The target is a DUF4145 domain-containing protein from Eubacteriales.

Target sequence: MDLVYINQMLRRESLYWGSCCYEDVELKFDVTPHEYLEFMEEDLKGEDKRNLINALSNAKRALDCQIESLLYGYCLKAYTDKKKMAIPNKIDLLNRLGIIAPRILRKINKVRNTMEHDFYCPGIDEVQDFADVILLFISYTDKYLFETKKECELIDDESQFYCIPEFDRDEQKIIVDVRGSLQGTQTITFEAGNENLELFIEFLRLYINLIC

Starting minibinder sequence: GRRRRKTYKEKILETGRRVFAAFLKALVARLSPDELNEATARASVRRFLSFFSLFFPDPKDEDESRQMEEALDELYDEMVPLFLAGMEEKRRQ

Predicted structure:
């Protein structure tokens, strides 16, 4: 209903964004994706099997931590935790948001599948390739977590539409103040759930495409 | 102020510069002393860009295909000197 209307307005060609603040998403993890990357780089200073196995383990942890960070930043983590969603499905969700393109999605899934092969240690060159893919993934997707737009005005003058989305990450909810006239502000709050998931994802996709 | 949407090329250039700057040091740090040469720098940048290009949606038409080719060519020309400078800094250590 109201989210259907908001998504319709965000699709309009005349919609633009105005003033905003910037923020870094505050992650609540004891170990960050970049800390796992540091561990991985330290492991790669050697080339024996122990170094390679440890580097792969830390690369996988860095990747998984970044995926969780992205879901947290866009208020999807509580939902995916409740559903006990597997990592491949989480990666597909990030693709639906427009954060991960299809071609890199296939590459990341291949890398993760190789990392899960029992009783196998790839050679140094292959480990370095995987490390580079994970480093690149984290560096690329950091733009969705650091120096992100906050309280960004979304404006369509033609339809007199005006809204300000706000991400309440502690509650995993999105709060949208809608203003369209001298009648004041209407506040709409929504969170991801089974019944609204498609509308919630579409809002995020439209929002991310507009301001990122 | 009112913000216009960036072109496909602008997104690739802006993101590529940011991403490359963020981990250039790590890429150079993994090189052995006998790999600190121009051929390795060029190969490394080409390899970086081949992976980097996968992060963008497929070009929707010939214009976006041209924009991607131009952006990647420009990034290559910018990044090779930066990589060589990083290699020179490593040699001093």
């Amino acid at each position: 209903m109201d989210l259907v209307y908001i998504n319709q307005m965000l699709r309009r060609e005349s919609l633009y964004w105005g003033s905003c603040c910037y923020e870094d998403v505050e992650l609540k993890f004891d170990v960050t994706p970049h800390e796992y990357l540091e561990f991985m780089e330290e492991d790669l200073k050697g080339e024996d099997k122990r170094n390679l196995i440890n580097a792969l383990s830390n690369a996988k942890r860095a990747l998984d931590c970044q995926i969780e960070s992205l879901l947290y930043g866009y208020c999807l983590k509580a939902y995916t935790d409740k559903k006990k969603m597997a990592i491949p499905n989480k990666i597909d969700l990030l693709n639906r948001l427009g954060i991960i393109a299809p071609r890199i999605l296939r590459k990341i899934n291949k890398v993760r599948n190789t990392m899960e092969h029992d009783f196998y240690c790839p050679g140094i060159d292959e480990v370095q390739d995987f490390a580079d893919v994970i480093l690149l993934f984290i560096s690329y997707t950091d733009k969705y977590l650091f120096e992100t737009k906050k309280e960004c005005e979304l404006i369509d003058d033609e339809s007199q539409f005006y809204c300000i989305p706000e991400f309440d990450r502690d509650e995993q909810k999105i709060i949208v103040d809608v203003r369209g006239s001298l009648q004041g502000t209407q506040t709409i709050t929504f969170e991801a759930g089974n019944e609204n998931l498609e509308l919630f994802i579409e809002f995020l996709r439209l929002y991310i495409n507009l301001i990122c | 102020g009112r913000r216009r949407r960036k072109t496909y090329k602008e997104k690739i250039l802006e993101t590529g510069r940011r991403v490359f700057a963020a981990f250039l040091k790590a890429l150079v740090a993994r090189l052995s002393p006998d790999e600190l040469n121009e051929a390795t720098a060029r190969a490394s940048v080409r390899r970086f860009l081949s992976f980097f290009s996968l992060f963008f949606p497929d070009p929707k038409d010939e214009d976006e295909s041209r924009q991607m080719e131009e952006a990647l060519d420009e990034l290559y020309d910018e990044m090779v000197p930066l990589f060589l400078a990083g290699m020179e800094e490593k040699r001093r250590q």

Every structure and binding effect described here is computed, not measured.

Problem 1. Binder Phe23 rests against target Leu135, Leu136 and Ser139, while binder Asp58 forms a salt bridge with target Arg103. What does Phe23→Leu + Asp58→Trp do?

Solution. The pair is predicted to be tolerated, without benefit, so the starting design stays. Leu23 keeps the same partners, and Trp58 lies against Arg103, perhaps offsetting the lost salt bridge.

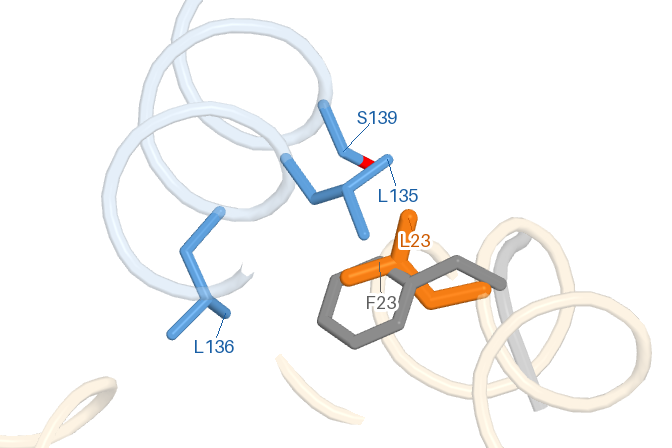
Phe23→Leu beside target Leu135, Leu136 and Ser139, with the old side chain gray, the new one orange and target residues blue. These views use one predicted model apiece and draw its polar contacts as dashes; a bond that most other predictions lack is treated as absent in the text.

Problem 2. Binder Arg3 meets target Trp17 through packing and a backbone hydrogen bond, and binder Arg18 touches target Lys143. How does Arg3→Ile + Arg18→Glu fare?

Solution. Predicted affinity holds level, and neither mutation is kept. Ile3 retains the packing without the hydrogen bond, while Glu18 has no steady partner. Neither arginine seems essential in this design.

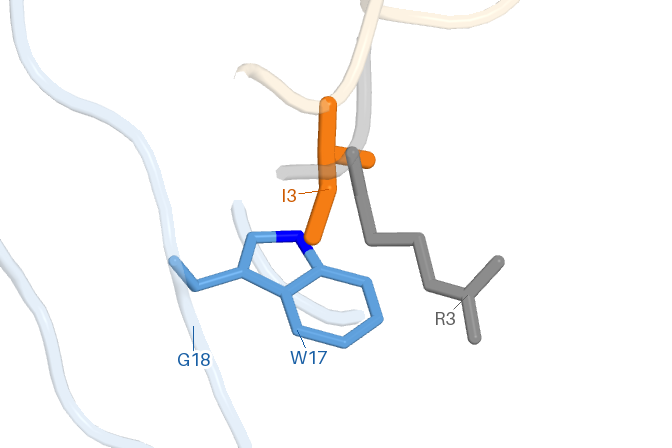
Arg3→Ile beside target Trp17 and Gly18.

Problem 3. Arg2, in the binder's opening loop, leans on target Tyr16. What follows from Arg2→Pro?

Solution. The mutation is predicted to be neutral and is set aside. Pro2 only grazes target Trp17, suggesting that the Tyr16 contact contributes little.

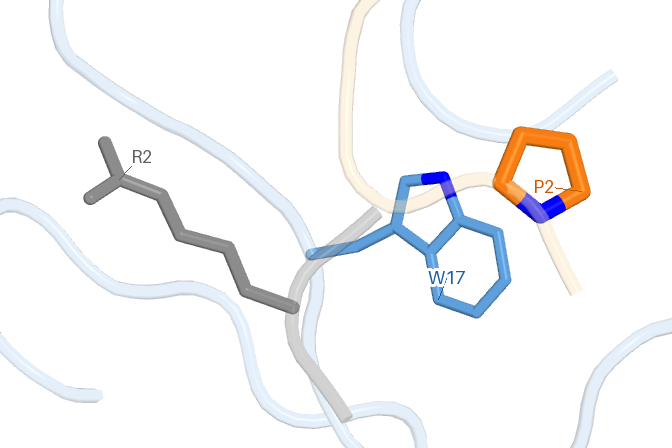
Arg2→Pro near target Trp17, with the old binder overlaid on the new pose.

Problem 4. Thr15 in the binder's first helix and Phe56 in a binder loop both touch target Tyr140, and Thr15 hydrogen-bonds to target Lys143. What about Thr15→Asn + Phe56→Ile?

Solution. Predicted affinity rises, making this the best design so far. Asn15 hydrogen-bonds to both Tyr140 and Lys143, while Ile56 leaves Tyr140 and makes a backbone hydrogen bond to target Arg103. The polar amide or the smaller loop residue could be responsible; this round cannot separate them.

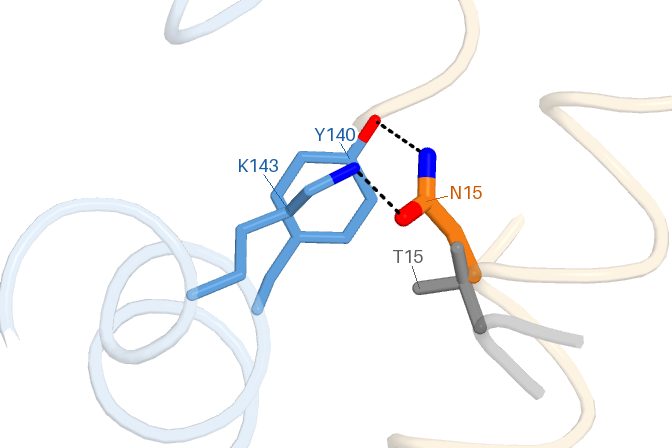
Thr15→Asn beside target Tyr140 and Lys143.

Problem 5. Lys11, in the binder's first helix, hydrogen-bonds to target Asn209, including its backbone. Does Lys11→Ser matter?

Solution. Predicted binding is about the same, and Lys11 stays. The short serine makes no lasting target contact, so those bonds appear dispensable.

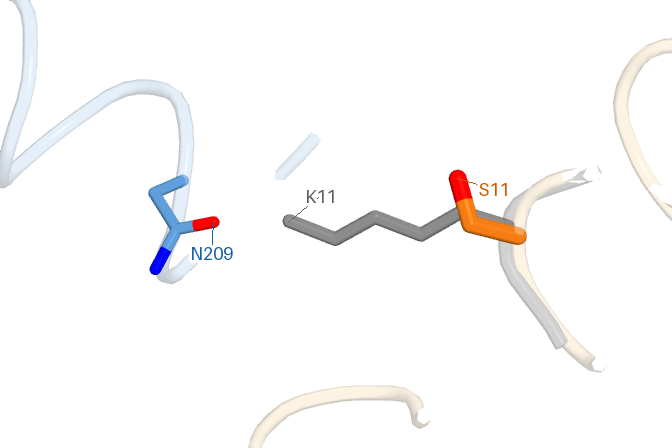
Lys11→Ser near target Asn209.

Problem 6. Phe23, also in the binder's first helix, still covers target Leu135, Leu136 and Ser139. What is the effect of Phe23→Ser?

Solution. It is predicted to stabilize the complex and is carried forward. Ser23 touches only Leu135. Binder Arg30 regains a salt bridge to target Glu41 lost in round 4, while binder Lys11 loses its bond to the target Asn209 backbone. A side chain smaller than phenylalanine or leucine may let the helix settle more favorably.

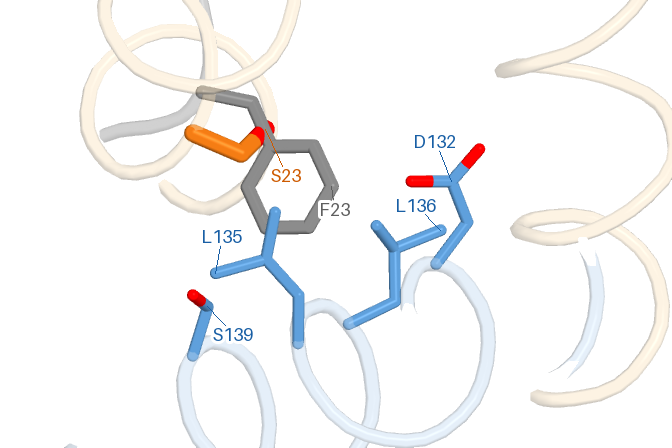
Phe23→Ser beside target Asp132, Leu135, Leu136 and Ser139.

Problem 7. Ser65, in the binder's third helix, has no steady target contact. What does Ser65→Glu change?

Solution. Predicted affinity hardly moves, so serine remains. The glutamate also finds no partner, probably lying too far away for its charge to matter.

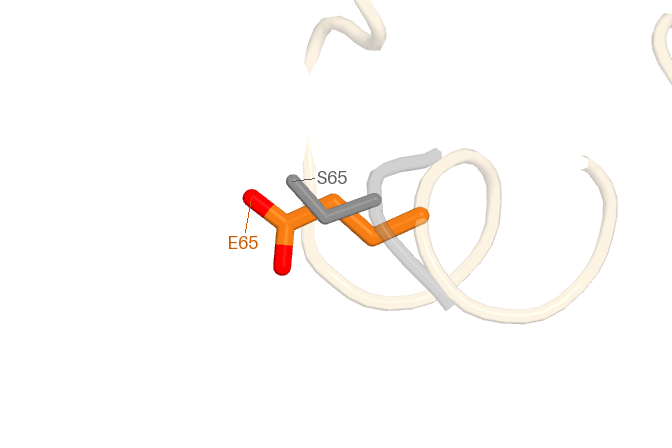
Ser65→Glu, with no target residue close enough to draw.

Problem 8. Binder Ile56 makes a backbone hydrogen bond to target Arg103. How does Ile56→Trp compare?

Solution. The mutation is predicted to be damaging, and Ile56 stays. Trp56 keeps the bond and adds packing against target Tyr140, which phenylalanine also touched. An aromatic ring may fit this loop poorly despite the extra contact.

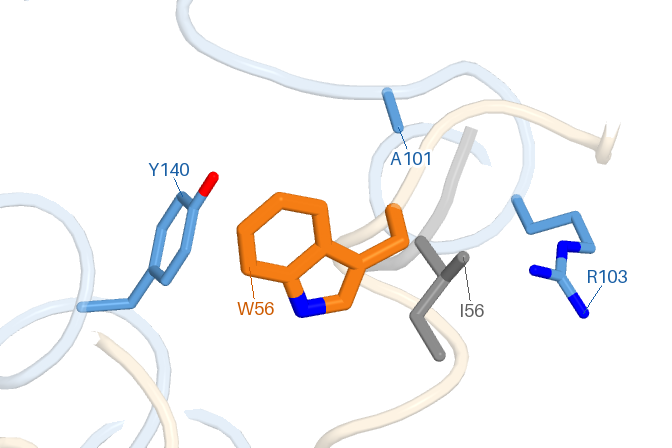
Ile56→Trp among target Ala101, Arg103 and Tyr140.

Problem 9. Leu54, in the binder's second helix, sits against target Arg103, Ile104 and Lys107 and hydrogen-bonds to Ile104, backbone to backbone. What happens with Leu54→Tyr?

Solution. Tyrosine is predicted to be tolerated but is not adopted. All these contacts persist, plausibly because either side chain can supply the packing and the bond needs only backbone atoms.

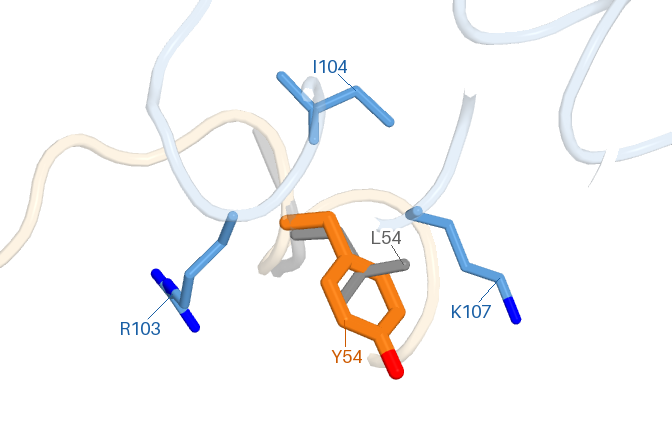
Leu54→Tyr beside target Arg103, Ile104 and Lys107.

Problem 10. Phe48, in the same binder helix, contacts target Leu136. What comes of Phe48→Trp?

Solution. Predicted binding roughly matches the best design so far, which is retained. Trp48 still meets Leu136, and binder Val19 and Phe52 now touch it too. There seems to be room for a larger ring, but no reward.

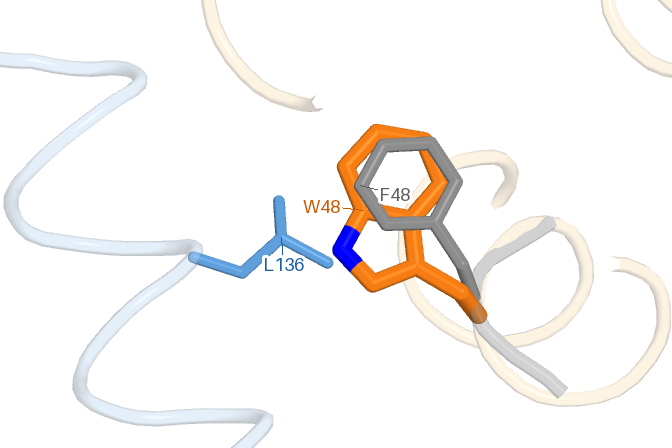
Phe48→Trp beside target Leu136.

Problem 11. Binder Asn15 touches target Tyr140 and hydrogen-bonds to target Lys143, while binder Phe48 rests on target Leu136. How does Asn15→Tyr + Phe48→Val fare?

Solution. Predicted affinity falls sharply, and both mutations are dropped. The new residues keep those partners, and Tyr15 adds a hydrogen bond to the backbone of target Cys212. However, binder Arg18 loses its hydrogen bonds to the backbone of target Ser139 and Tyr140. Crowding by tyrosine, thinner packing by valine, or both may be the cause.

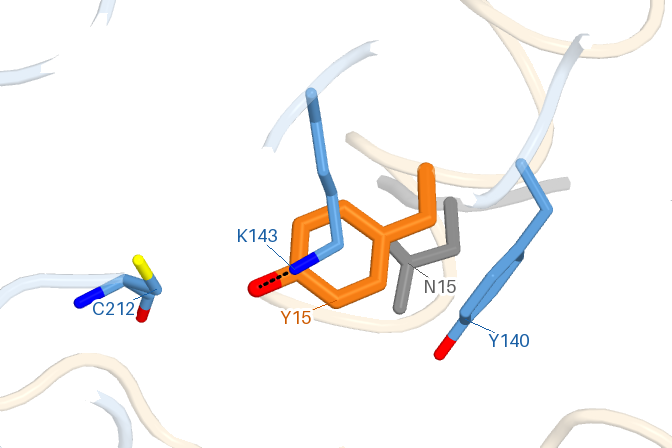
Asn15→Tyr among target Tyr140, Lys143 and Cys212.

Problem 12. Gly1, at the binder's tip, just brushes target Trp17. What does Gly1→Ser do?

Solution. The predicted effect is neutral, and glycine stays. Ser1 only skims target Trp17 and Gly18, probably too lightly to matter.

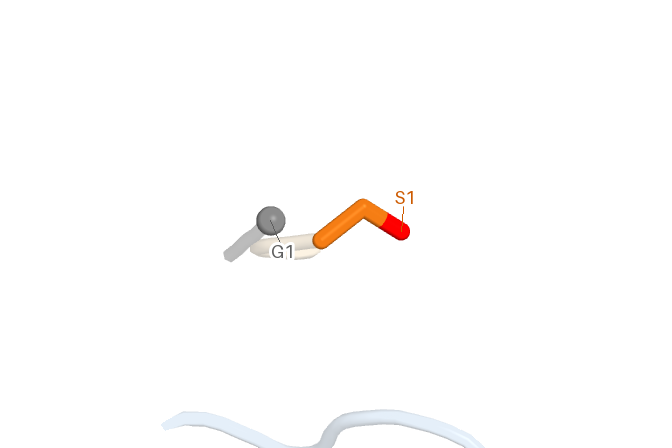
Gly1→Ser, with no target residue near enough to show.

Problem 13. Phe55, ending the binder's second helix, nestles among target Ile104, Leu136, Phe137 and Tyr140. What results from Phe55→Glu?

Solution. This mutation is predicted to destabilize the complex and is discarded. Glu55 loses Leu136 but still touches the other three. Placing a carboxylate in this largely hydrophobic patch likely costs favorable interactions with water.

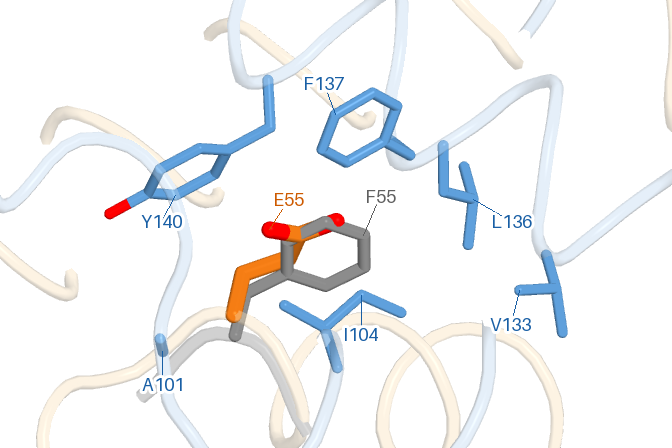
Phe55→Glu among target Ile104, Leu136, Phe137 and Tyr140.

Problem 14. Phe51, in the binder's second helix, lies against target Asp129, Asp132 and Val133. What about Phe51→Leu?

Solution. Leucine is predicted to be advantageous and joins the best design so far. It keeps Asp132 and Val133 and exchanges Asp129 for target Leu136. Trading a charged neighbor for a hydrophobic one probably suits a nonpolar side chain.

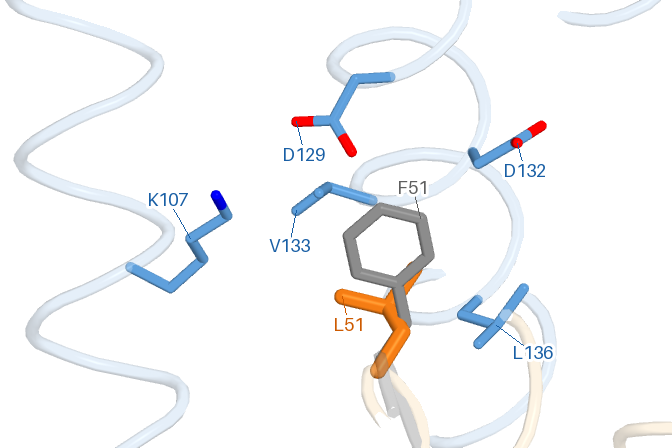
Phe51→Leu among target Lys107, Asp129, Asp132, Val133 and Leu136.

Problem 15. Binder Asn15 still contacts target Tyr140 and hydrogen-bonds to target Lys143. What is the effect of Asn15→Trp?

Solution. Predicted affinity falls, so asparagine remains. Trp15 presses against both residues but loses the hydrogen bond. Although binder Phe55 gains a backbone hydrogen bond to Tyr140, binder Arg18 loses its bonds to the target backbone, as in round 11. Large rings here seem to disturb the surrounding polar contacts.

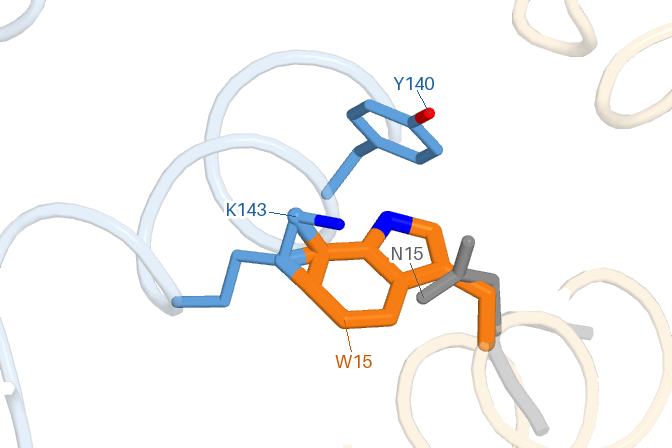
Asn15→Trp beside target Tyr140 and Lys143.

Problem 16. Val19, in the binder's first helix, sits against target Ser139 and Tyr140. How does Val19→Ile compare?

Solution. Isoleucine is predicted to be damaging and is not kept. It has the same partners, but binder Phe52 loses contact with Tyr140. The extra carbon may nudge a snug interface apart.

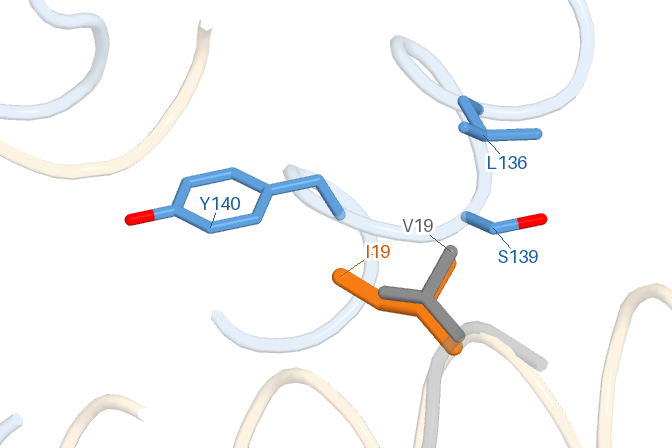
Val19→Ile beside target Leu136, Ser139 and Tyr140.

The best design overall comes from round 14 and carries Thr15→Asn + Phe23→Ser + Phe51→Leu + Phe56→Ile. Its predicted binding is far better than that of the starting design, and its interface is modelled with confidence.

Final sequence: GRRRRKTYKEKILENGRRVFAASLKALVARLSPDELNEATARASVRRFLSLFSLFIPDPKDEDESRQMEEALDELYDEMVPLFLAGMEEKRRQ

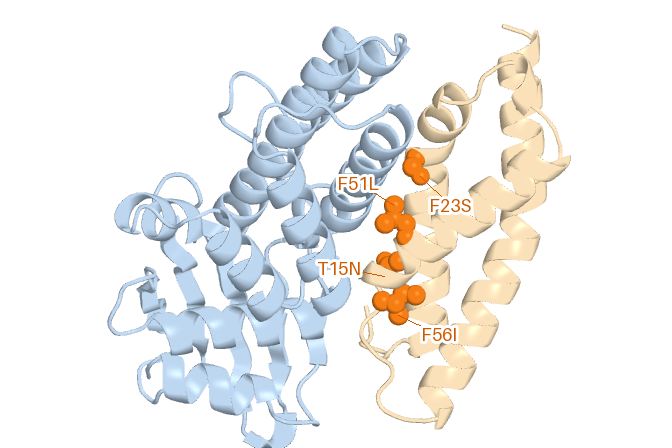
The whole final complex, with the target pale blue, the binder pale orange and side chains that differ from the start as orange spheres.

Against this target, the predictions favor a hydrophobic center with polar edges. Binder Phe48, Leu51, Phe52, Leu54 and Phe55 cover target Ile104, Val133, Leu136, Phe137 and Tyr140. Leucine is preferred to phenylalanine at binder position 51, while 48 also accepts tryptophan and 54 tyrosine. Along the first helix, compact side chains are favored: asparagine at 15 (introduced only together with Ile56), valine at 19 and serine at 23.

At the edges, binder Arg30 forms salt bridges with target Glu41 and Asp132, and binder Arg47 with target Asp129 and Asp132, though neither arginine is tested by mutation. Target Arg103 takes backbone hydrogen bonds from binder Ser53 and Ile56, plus an apparently replaceable salt bridge from binder Asp58.

The predictions argue against glutamate at binder position 55, tryptophan at 15 or 56, and even the small step to isoleucine at 19. The mutations tried at positions 1 to 3, 11 and 65 make little difference. Overall, a side chain that fits the available space seems to matter more than one that reaches more of the target.